The target is the ATPase component of a bacterial ABC-type multidrug transport system, the kind of subunit that powers transport by hydrolysing ATP.

Target sequence: MIEVSELTKRYGGTTAVKDLSFTVRPGRVTGFLGPNGAGKSTTLRMILGLHEPTGGRVTVDGRPFRERPRGLRHVGALLDAHDVHGGRSATAQLTALAVANRIPRRRVAEVLREVGLAEAAGRRIAGFSLGMKQRLGIAAALLGDPPVLLFDEPLNGLDPEGVKWVRELFRRLAAEGRTVFVSSHLMSEMEHTADELIVIGRGELIAAESLTDFSARGTRPSVEVAAREASALRTFLTAEGAAVAGEGEHLSVTGLTPDRIGEIALAHGIPLRGLTGRTASLEDVFMQLTADSVQYAAGESR

Starting binder sequence: SDDLEELLYKVNWLYQKFQSLYKENGGDDGDKKKIKKIMKKLDKLMDKIVKLYDEFIDDDDDDDDDDDDDDD

Computed backbone of the complex, before any changes:
Amino acid sequence: MIEVSELTKRYGGTTAVKDLSFTVRPGRVTGFLGPNGAGKSTTLRMILGLHEPTGGRVTVDGRPFRERPRGLRHVGALLDAHDVHGGRSATAQLTALAVANRIPRRRVAEVLREVGLAEAAGRRIAGFSLGMKQRLGIAAALLGDPPVLLFDEPLNGLDPEGVKWVRELFRRLAAEGRTVFVSSHLMSEMEHTADELIVIGRGELIAAESLTDFSARGTRPSVEVAAREASALRTFLTAEGAAVAGEGEHLSVTGLTPDRIGEIALAHGIPLRGLTGRTASLEDVFMQLTADSVQYAAGESR
Amino acid sequence: SDDLEELLYKVNWLYQKFQSLYKENGGDDGDKKKIKKIMKKLDKLMDKIVKLYDEFIDDDDDDDDDDDDDDD
């Protein structure tokens, strides 16, 4: 379990992460979602003790990660697929990590096989494709058989088969009871991968909820409504708490179901010419939430 | 031995810290070059520590296959 409490990181006058609090639970795939520059990589590096927080704290299963001896036996991480060690072979790289963390050397061949790199194990890493470097990074993260796993943008640069393989891996690791924390800037990657979402923007928490709950808020379905008396209908729908957009005889309504809109229209004697449910994509919801956070902050600090 | 394993752990941790600093310095080419040079030296040091570790667990008295010809 990862626990982040009021975590803050400042670089001079710029705050990269501000008062961030959330929990990542075992047995689930938790997505860490936000635009590039939102503080995701900085947060992951503070979890791993690679960046020192300016304020707050973070623990992994009750302890700061830096205080754990042989950390790869407890936390596996992929932070950047380009973090390769020179001209080493894949085997040599994983062997060094295994020795450093007192992990049995037999694990090196096992994780290389698991990620499909057994035949490339003797080749120099510098010649690996981005997809092969990602698989090697996943092998390194799995090396110590750790209960906690962090992946920074792990789907980036993979072909569709690689993406499917990684998603299936994450689900399997979570089903084994492990804590799986996966960052992305793309909602589409999280939609088929995550059980829980942590959404961050401009270093601040925007949402922390299940994918189901996030989908419900974001698929707050808009309803396309056509009526000759649309102005009167807008008034009644707004009075019921709906957000109403559109002009003329065509309205786009959020916050009410088609059934409820029909009931309101009937109650006020307004004939409808059209009533069509529409679903916003989860990416549209994500973009709206991150833009709204920026707008509120920018409006005050302009 | 345990000491070499600990040293390798510490050097790998330093490598990761410099790598994080490299990412953090995204726009400063001069500092990035210096950081990358340090990372290459740490990488080379890790290779030497692993080589020495393998010699240490070898009870054989043949001690010279680790000279200057590190081919990583």

The site combines nonpolar patches, at target Leu50 and around Ala96, Val99 and Ala100, with a largely polar loop from Asp80 to Arg88 and further arginines at 70, 102 and 105. The binder is a 72-residue miniprotein with two helices and an acidic tail. Each mutant is compared with the reference, meaning the best design so far. All structures and binding effects here are computed, and only experiment could confirm them.

We begin with two substitutions in the binder's first helix, leucine 8 to alanine and serine 20 to alanine. Leu8 rests against target Ala96, Val99 and Ala100, while Ser20 only grazes target Arg45, Leu50 and His51. The binder bearing both alanines is predicted to stick better than the starting design, and it becomes the reference. Ala8 retains only the contact with target Ala100, and Ala20 settles against target Leu50. Binder Met46 now reaches target Ala96, although binder Asp43 loses its hydrogen bond to target His85. A smaller side chain at 8 may let the helices seat differently, and alanine suits a helix better than serine, but we cannot divide the credit.

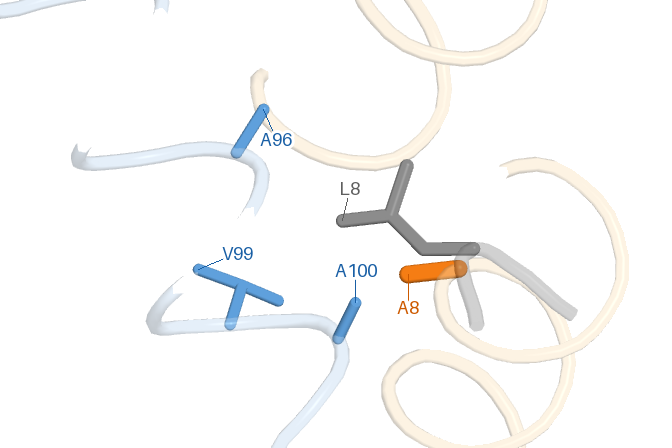
Leucine 8 to alanine, with the old side chain in gray, the new one in orange, and target Ala96, Val99 and Ala100 in blue. Here and below, any dashes link polar atoms that lie close in one sampled model; only those that persist from model to model count as bonds in the text.

Now take lysine 36 to tyrosine, in the second helix, where the lysine forms a salt bridge with target Asp83. After this substitution, the binder is expected to gain affinity over the reference, so Tyr36 is kept. Its ring lies against target His82 and Val84. Binder Tyr15 also engages the loop, hydrogen bonding to target Asp83 and the Val84 backbone, while binder Lys23 loses its salt bridge to Asp83. Aromatic packing and hydrogen bonds seem to be worth more here than the lost charge pairs.

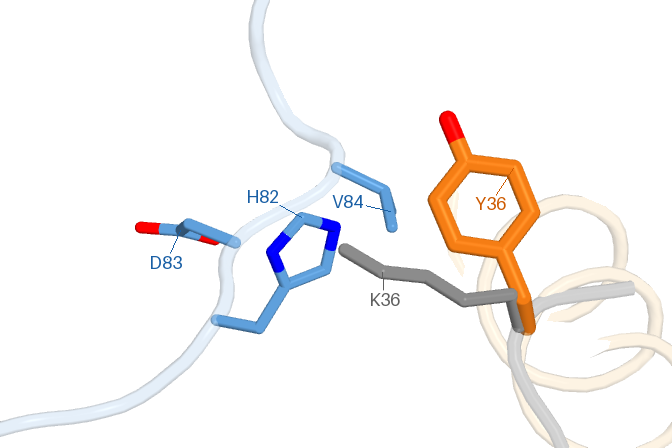
Lysine 36 to tyrosine, beside target His82, Asp83 and Val84.

The next mutant pairs glutamate 5 to glutamine with tyrosine 22 to glutamate. Glu5 has a salt bridge to target Arg102 and a backbone hydrogen bond with target Arg70, and Tyr22 leans on target His82. Once these substitutions are made, the modelled interaction is about as strong as before, and the reference stands. Gln5 hydrogen bonds to target Arg102 and the Val99 backbone. Glu22 finds no lasting partner, and binder Tyr15 lets go of target Asp83 and Val84. Gains in one region may be cancelling losses in the other.

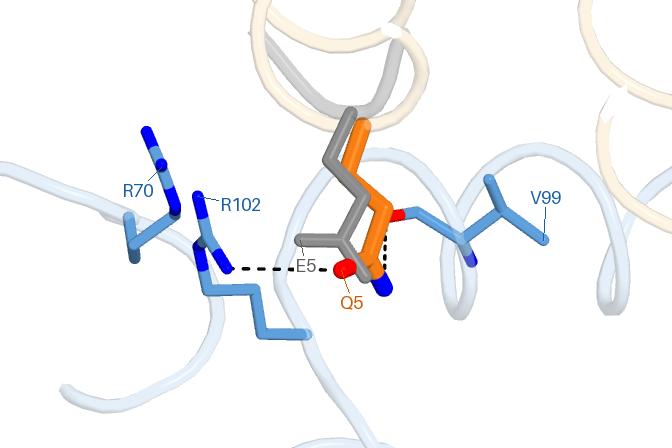
Glutamate 5 to glutamine, with target Arg70, Val99 and Arg102.

Consider aspartate 2 to tyrosine, which replaces another salt bridge partner of target Arg102. Adding it is predicted to leave binding about the same, so Asp2 stays. Tyr2 lies against that same arginine, suggesting that a ring contact can roughly stand in for the charge pair.

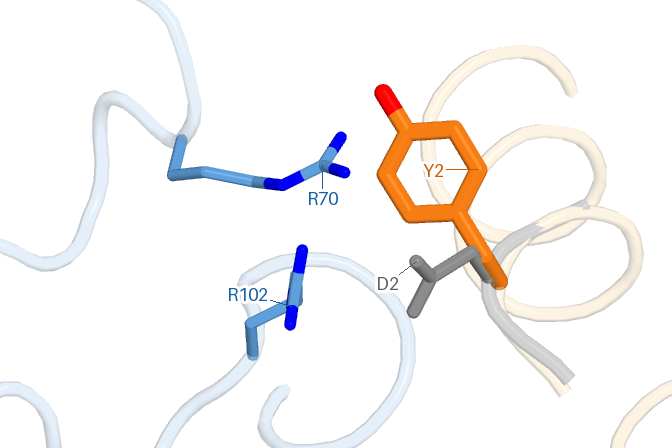
Aspartate 2 to tyrosine, near target Arg70 and Arg102.

Glutamate 5 to glutamine returns, this time with glutamine 16 to methionine. Glu5 still pairs with target Arg102, and Gln16 just brushes target Leu50. Assuming the binder acquires both, the complex is predicted to be more stable, and this mutant becomes the reference. Gln5 again hydrogen bonds to target Arg102 and the Val99 backbone. Met16 packs against target Leu50, and binder Trp13 gains contact with target Phe65. A flexible nonpolar side chain plausibly covers leucine better than an amide does. Neither substitution is tested alone, however, so either or both could supply the gain.

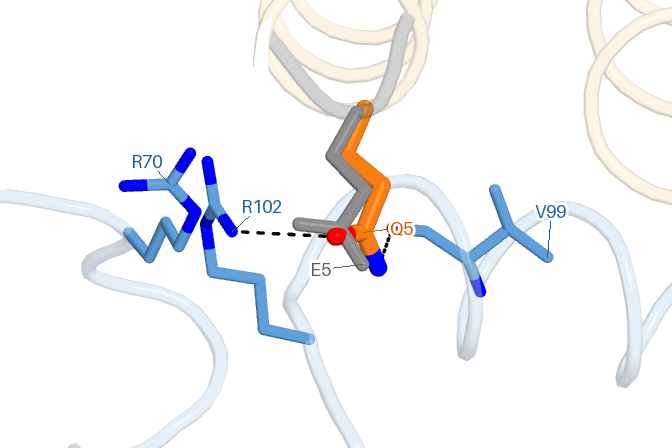
Glutamate 5 to glutamine, shown among target Arg70, Val99 and Arg102.

Out in the tail we have aspartate 65 to glutamate, at a position with no steady hold on the target. The binder bearing it is predicted to stick about as well as the reference, which is retained. Glu65 finds no partner either, so its extra length probably has nothing to act on.

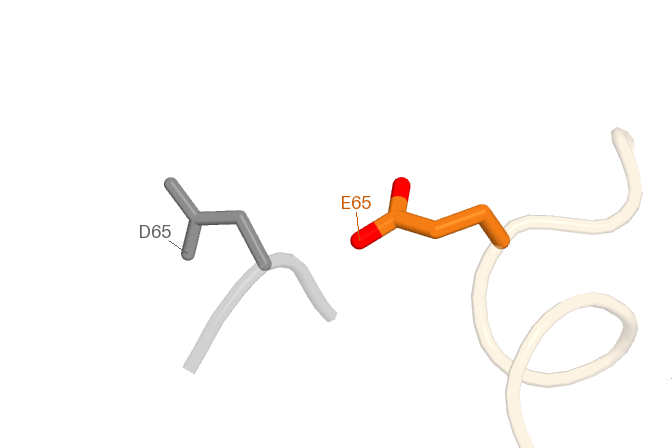
Aspartate 65 to glutamate, with the old binder laid onto the new pose and no target residue near enough to draw.

Another mutant combines aspartate 65 to glutamate with aspartate 68 to alanine. Neither aspartate touches the target consistently. After both substitutions, computed affinity is on a par with the reference, and neither is kept. The new residues also remain unengaged, and the charge at 68 appears dispensable.

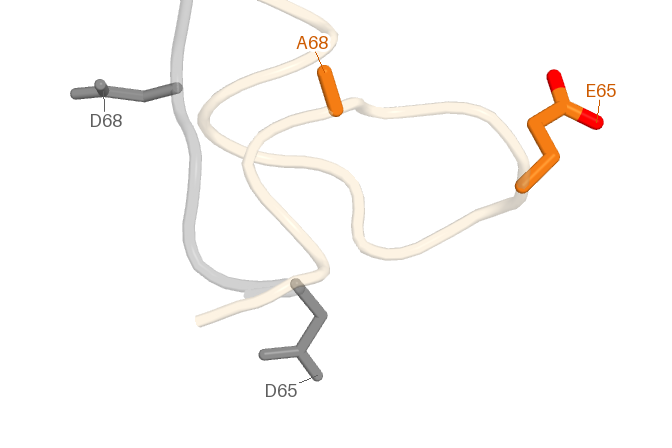
Aspartate 65 to glutamate and aspartate 68 to alanine, with the old binder overlaid on the new pose and no target residue within drawing range.

Back in the helices, take tyrosine 9 to lysine with methionine 39 to phenylalanine. Tyr9 lies against target Arg70, and Met39 against target Val84. Once these substitutions are made, the predicted interaction is severely undermined, and the reference stays. The mutant cannot be placed on the target with confidence, so there are no new contacts to explain the result. Lysine might be repelled by Arg70, or a rigid phenylalanine might crowd a space that methionine fits, but both ideas are conjecture.

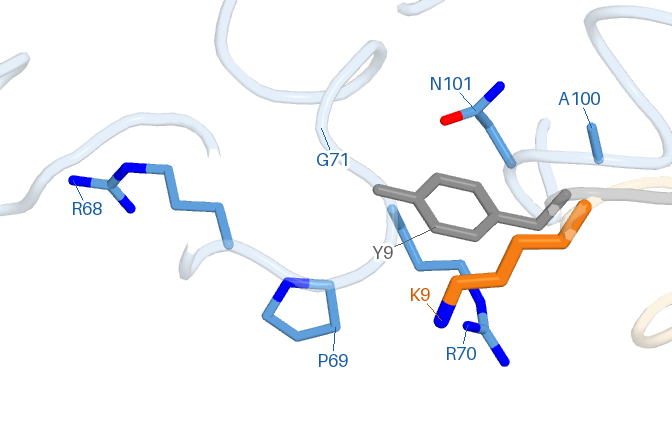
Tyrosine 9 to lysine, with target Arg68, Pro69, Arg70, Gly71, Ala100 and Asn101.

Glutamate 6 to aspartate shortens a side chain that forms a salt bridge with target Arg70. Adding it to the binder is expected to make little difference to binding, and Glu6 remains. Asp6 pairs with both Arg70 and Arg102 of the target. An extra salt bridge need not pay, perhaps because exposed charges already interact well with water.

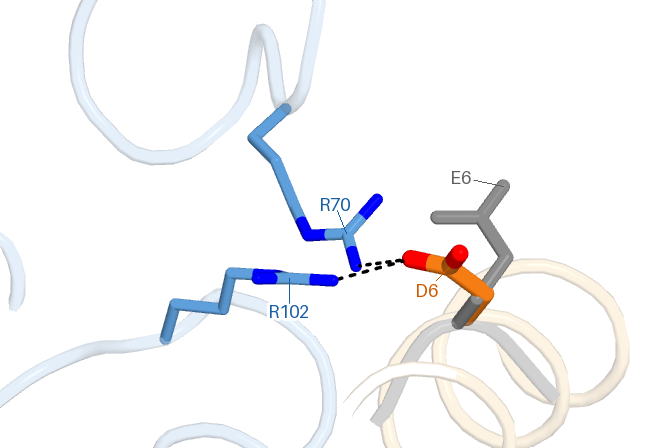
Glutamate 6 to aspartate, beside target Arg70 and Arg102.

Next come lysine 17 to tyrosine and tyrosine 53 to glutamate. Lys17 lies along target Leu50 and hydrogen bonds to its backbone, while Tyr53 covers target Val99. If the binder acquires this pair, the modelled complex is less stable, so both are dropped. Tyr17 still touches Leu50 but bonds to the backbone of target Gly49 instead. Glu53 still touches Val99 and adds a salt bridge to target Arg105. Meanwhile, binder Asp2 and Gln5 lose hydrogen bonds with target Arg102 and Val99, respectively. Those losses, or a charge placed beside valine, may outweigh the new bridge.

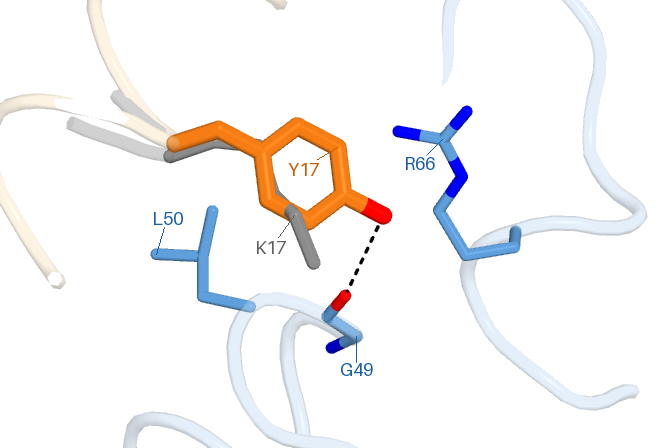
Lysine 17 to tyrosine, near target Gly49, Leu50 and Arg66.

Aspartate 65 to glutamate now appears with aspartate 67 to phenylalanine, both at tail positions without a stable target partner. The binder bearing them is computed to hold on about as well as the reference, which is unchanged. Even the large nonpolar ring makes no lasting contact, presumably because the tail lies away from the site.

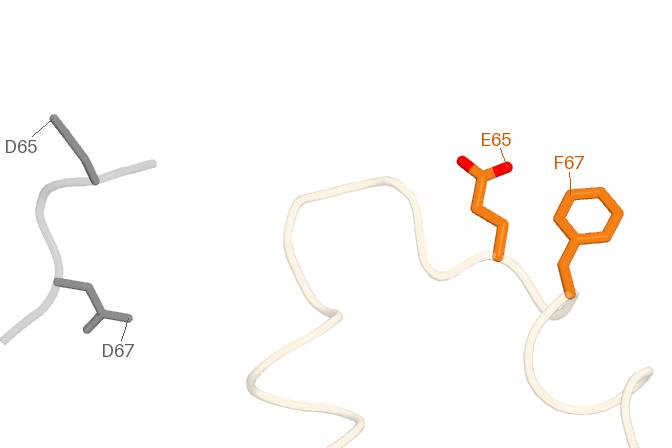
Aspartate 67 to phenylalanine and aspartate 65 to glutamate, with the old binder superimposed on the new pose and no target residue close enough to show.

What happens when glutamate 6 to aspartate is combined with aspartate 65 to glutamate? Glu6 pairs with target Arg70, and Asp65 is unengaged. After both substitutions, predicted affinity roughly matches the reference, and neither is adopted. Asp6 again bridges target Arg70 and Arg102 while Glu65 stays free, as we would expect of two neutral changes acting independently.

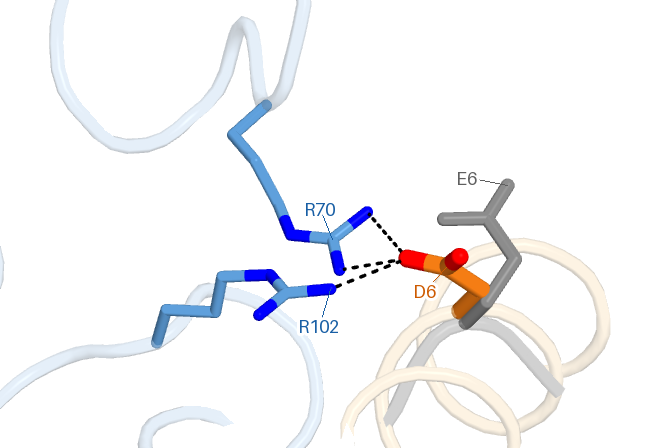
Glutamate 6 to aspartate in the double mutant, with target Arg70 and Arg102.

Turn to glutamine 19 to phenylalanine with aspartate 47 to asparagine. Gln19 touches target Ala81 and hydrogen bonds to target Asp83 and the His82 backbone. Asp47 forms a salt bridge with target Arg88. Once both are replaced, the modelled interaction is weakened, and we keep the reference. Phe19 rests on target Asp80, but its ring cannot replace the amide's hydrogen bonds. Asn47 hydrogen bonds to Arg88 without the charge pairing, and binder Tyr15 loses its bond to the target's Val84 backbone. Both substitutions erode polar contacts with the same loop, so either could be responsible.

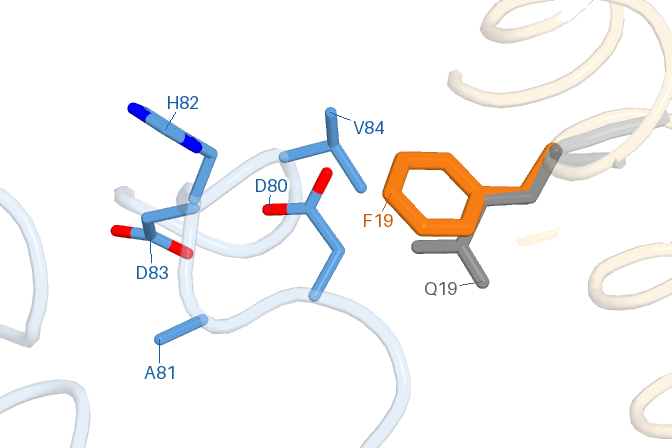
Glutamine 19 to phenylalanine, alongside target Asp80, Ala81, His82, Asp83 and Val84.

Another pair is lysine 17 to arginine and glutamate 24 to aspartate. Lys17 contacts target Leu50 and its backbone, and Glu24 lies against target Tyr11 and His51. Adding these substitutions is predicted to leave binding much the same, so the reference holds. Arg17 reproduces the lysine's contacts, while Asp24 trades packing for a hydrogen bond to His51, apparently a fairly even exchange.

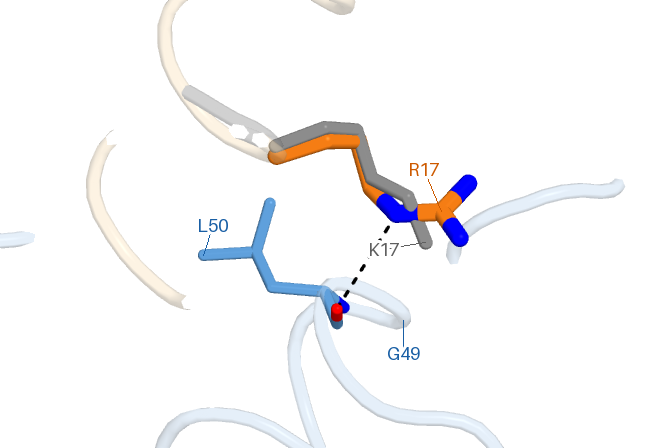
Lysine 17 to arginine, next to target Gly49 and Leu50.

Now consider glutamate 6 to tryptophan with tyrosine 15 to glutamine. Glu6 pairs with target Arg70. Tyr15 packs against target Val84 and His85 and hydrogen bonds to Asp83, His85 and the Val84 backbone. Assuming the binder acquires both substitutions, the complex is expected to be less stable, and they are not kept. Trp6 lies on target Pro69 and Arg70 without a salt bridge, and Gln15 merely skims target Arg88. Binder Asp2 and Gln5 also lose some contacts. Losing the tyrosine's hold on the loop is a likely cause, although the tryptophan may contribute.

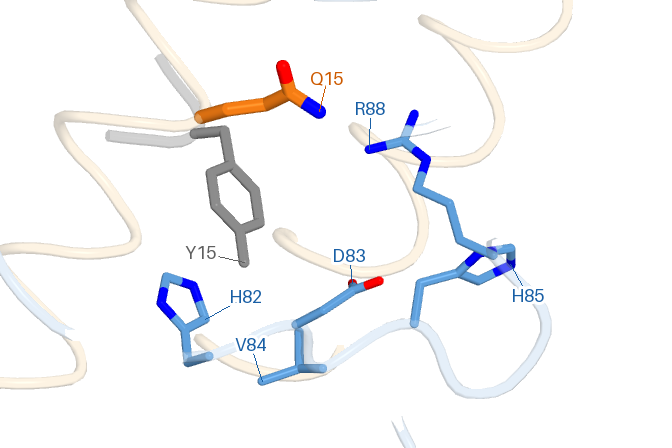
Tyrosine 15 to glutamine, with target His82, Asp83, Val84, His85 and Arg88.

The best design overall carries five substitutions: glutamate 5 to glutamine, leucine 8 to alanine, glutamine 16 to methionine, serine 20 to alanine and lysine 36 to tyrosine. It is predicted to bind far better than the starting design, and its interface is modelled with confidence.

Final binder sequence: SDDLQELAYKVNWLYMKFQALYKENGGDDGDKKKIYKIMKKLDKLMDKIVKLYDEFIDDDDDDDDDDDDDDD

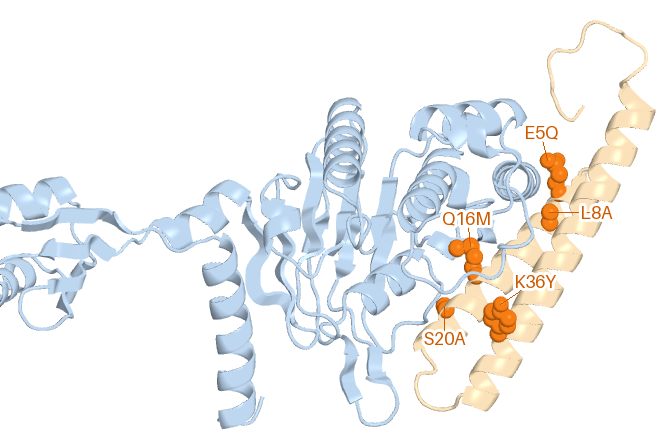
The whole final complex, with the target in pale blue, the binder in pale orange, and side chains that differ from the start as orange spheres.

What does this target want? Along its loop from Asp80 to Arg88, the predictions favor aromatic packing combined with polar partners. Binder Tyr36 is the clearest case, because its benefit is seen in isolation. Tyr15 and Gln19 supply hydrogen bonds, Met39 adds packing, and Asp43 and Asp47 pair with target Arg88, although the evidence for these comes from contacts and double mutants.

At target Leu50, the predictions favor nonpolar binder residues at 16 and 20, alongside Trp13 and either lysine or arginine at 17. Across target Ala96 to Arg102, the favored binder has a small residue at 8, glutamine at 5, and packing from Met46, Val50 and Tyr53. Beside target Arg70, it has Tyr9 and an acid of either length at 6.

The combination most clearly to avoid is lysine at binder position 9 with phenylalanine at 39. The predictions also disfavor tyrosine at 17 with glutamate at 53, and pairs of substitutions that strip hydrogen bonds from the target's polar loop. Extra salt bridges and changes to the acidic tail bring no computed gain in these mutants, so the predictions put close packing and well-placed hydrogen bonds along the two helices first.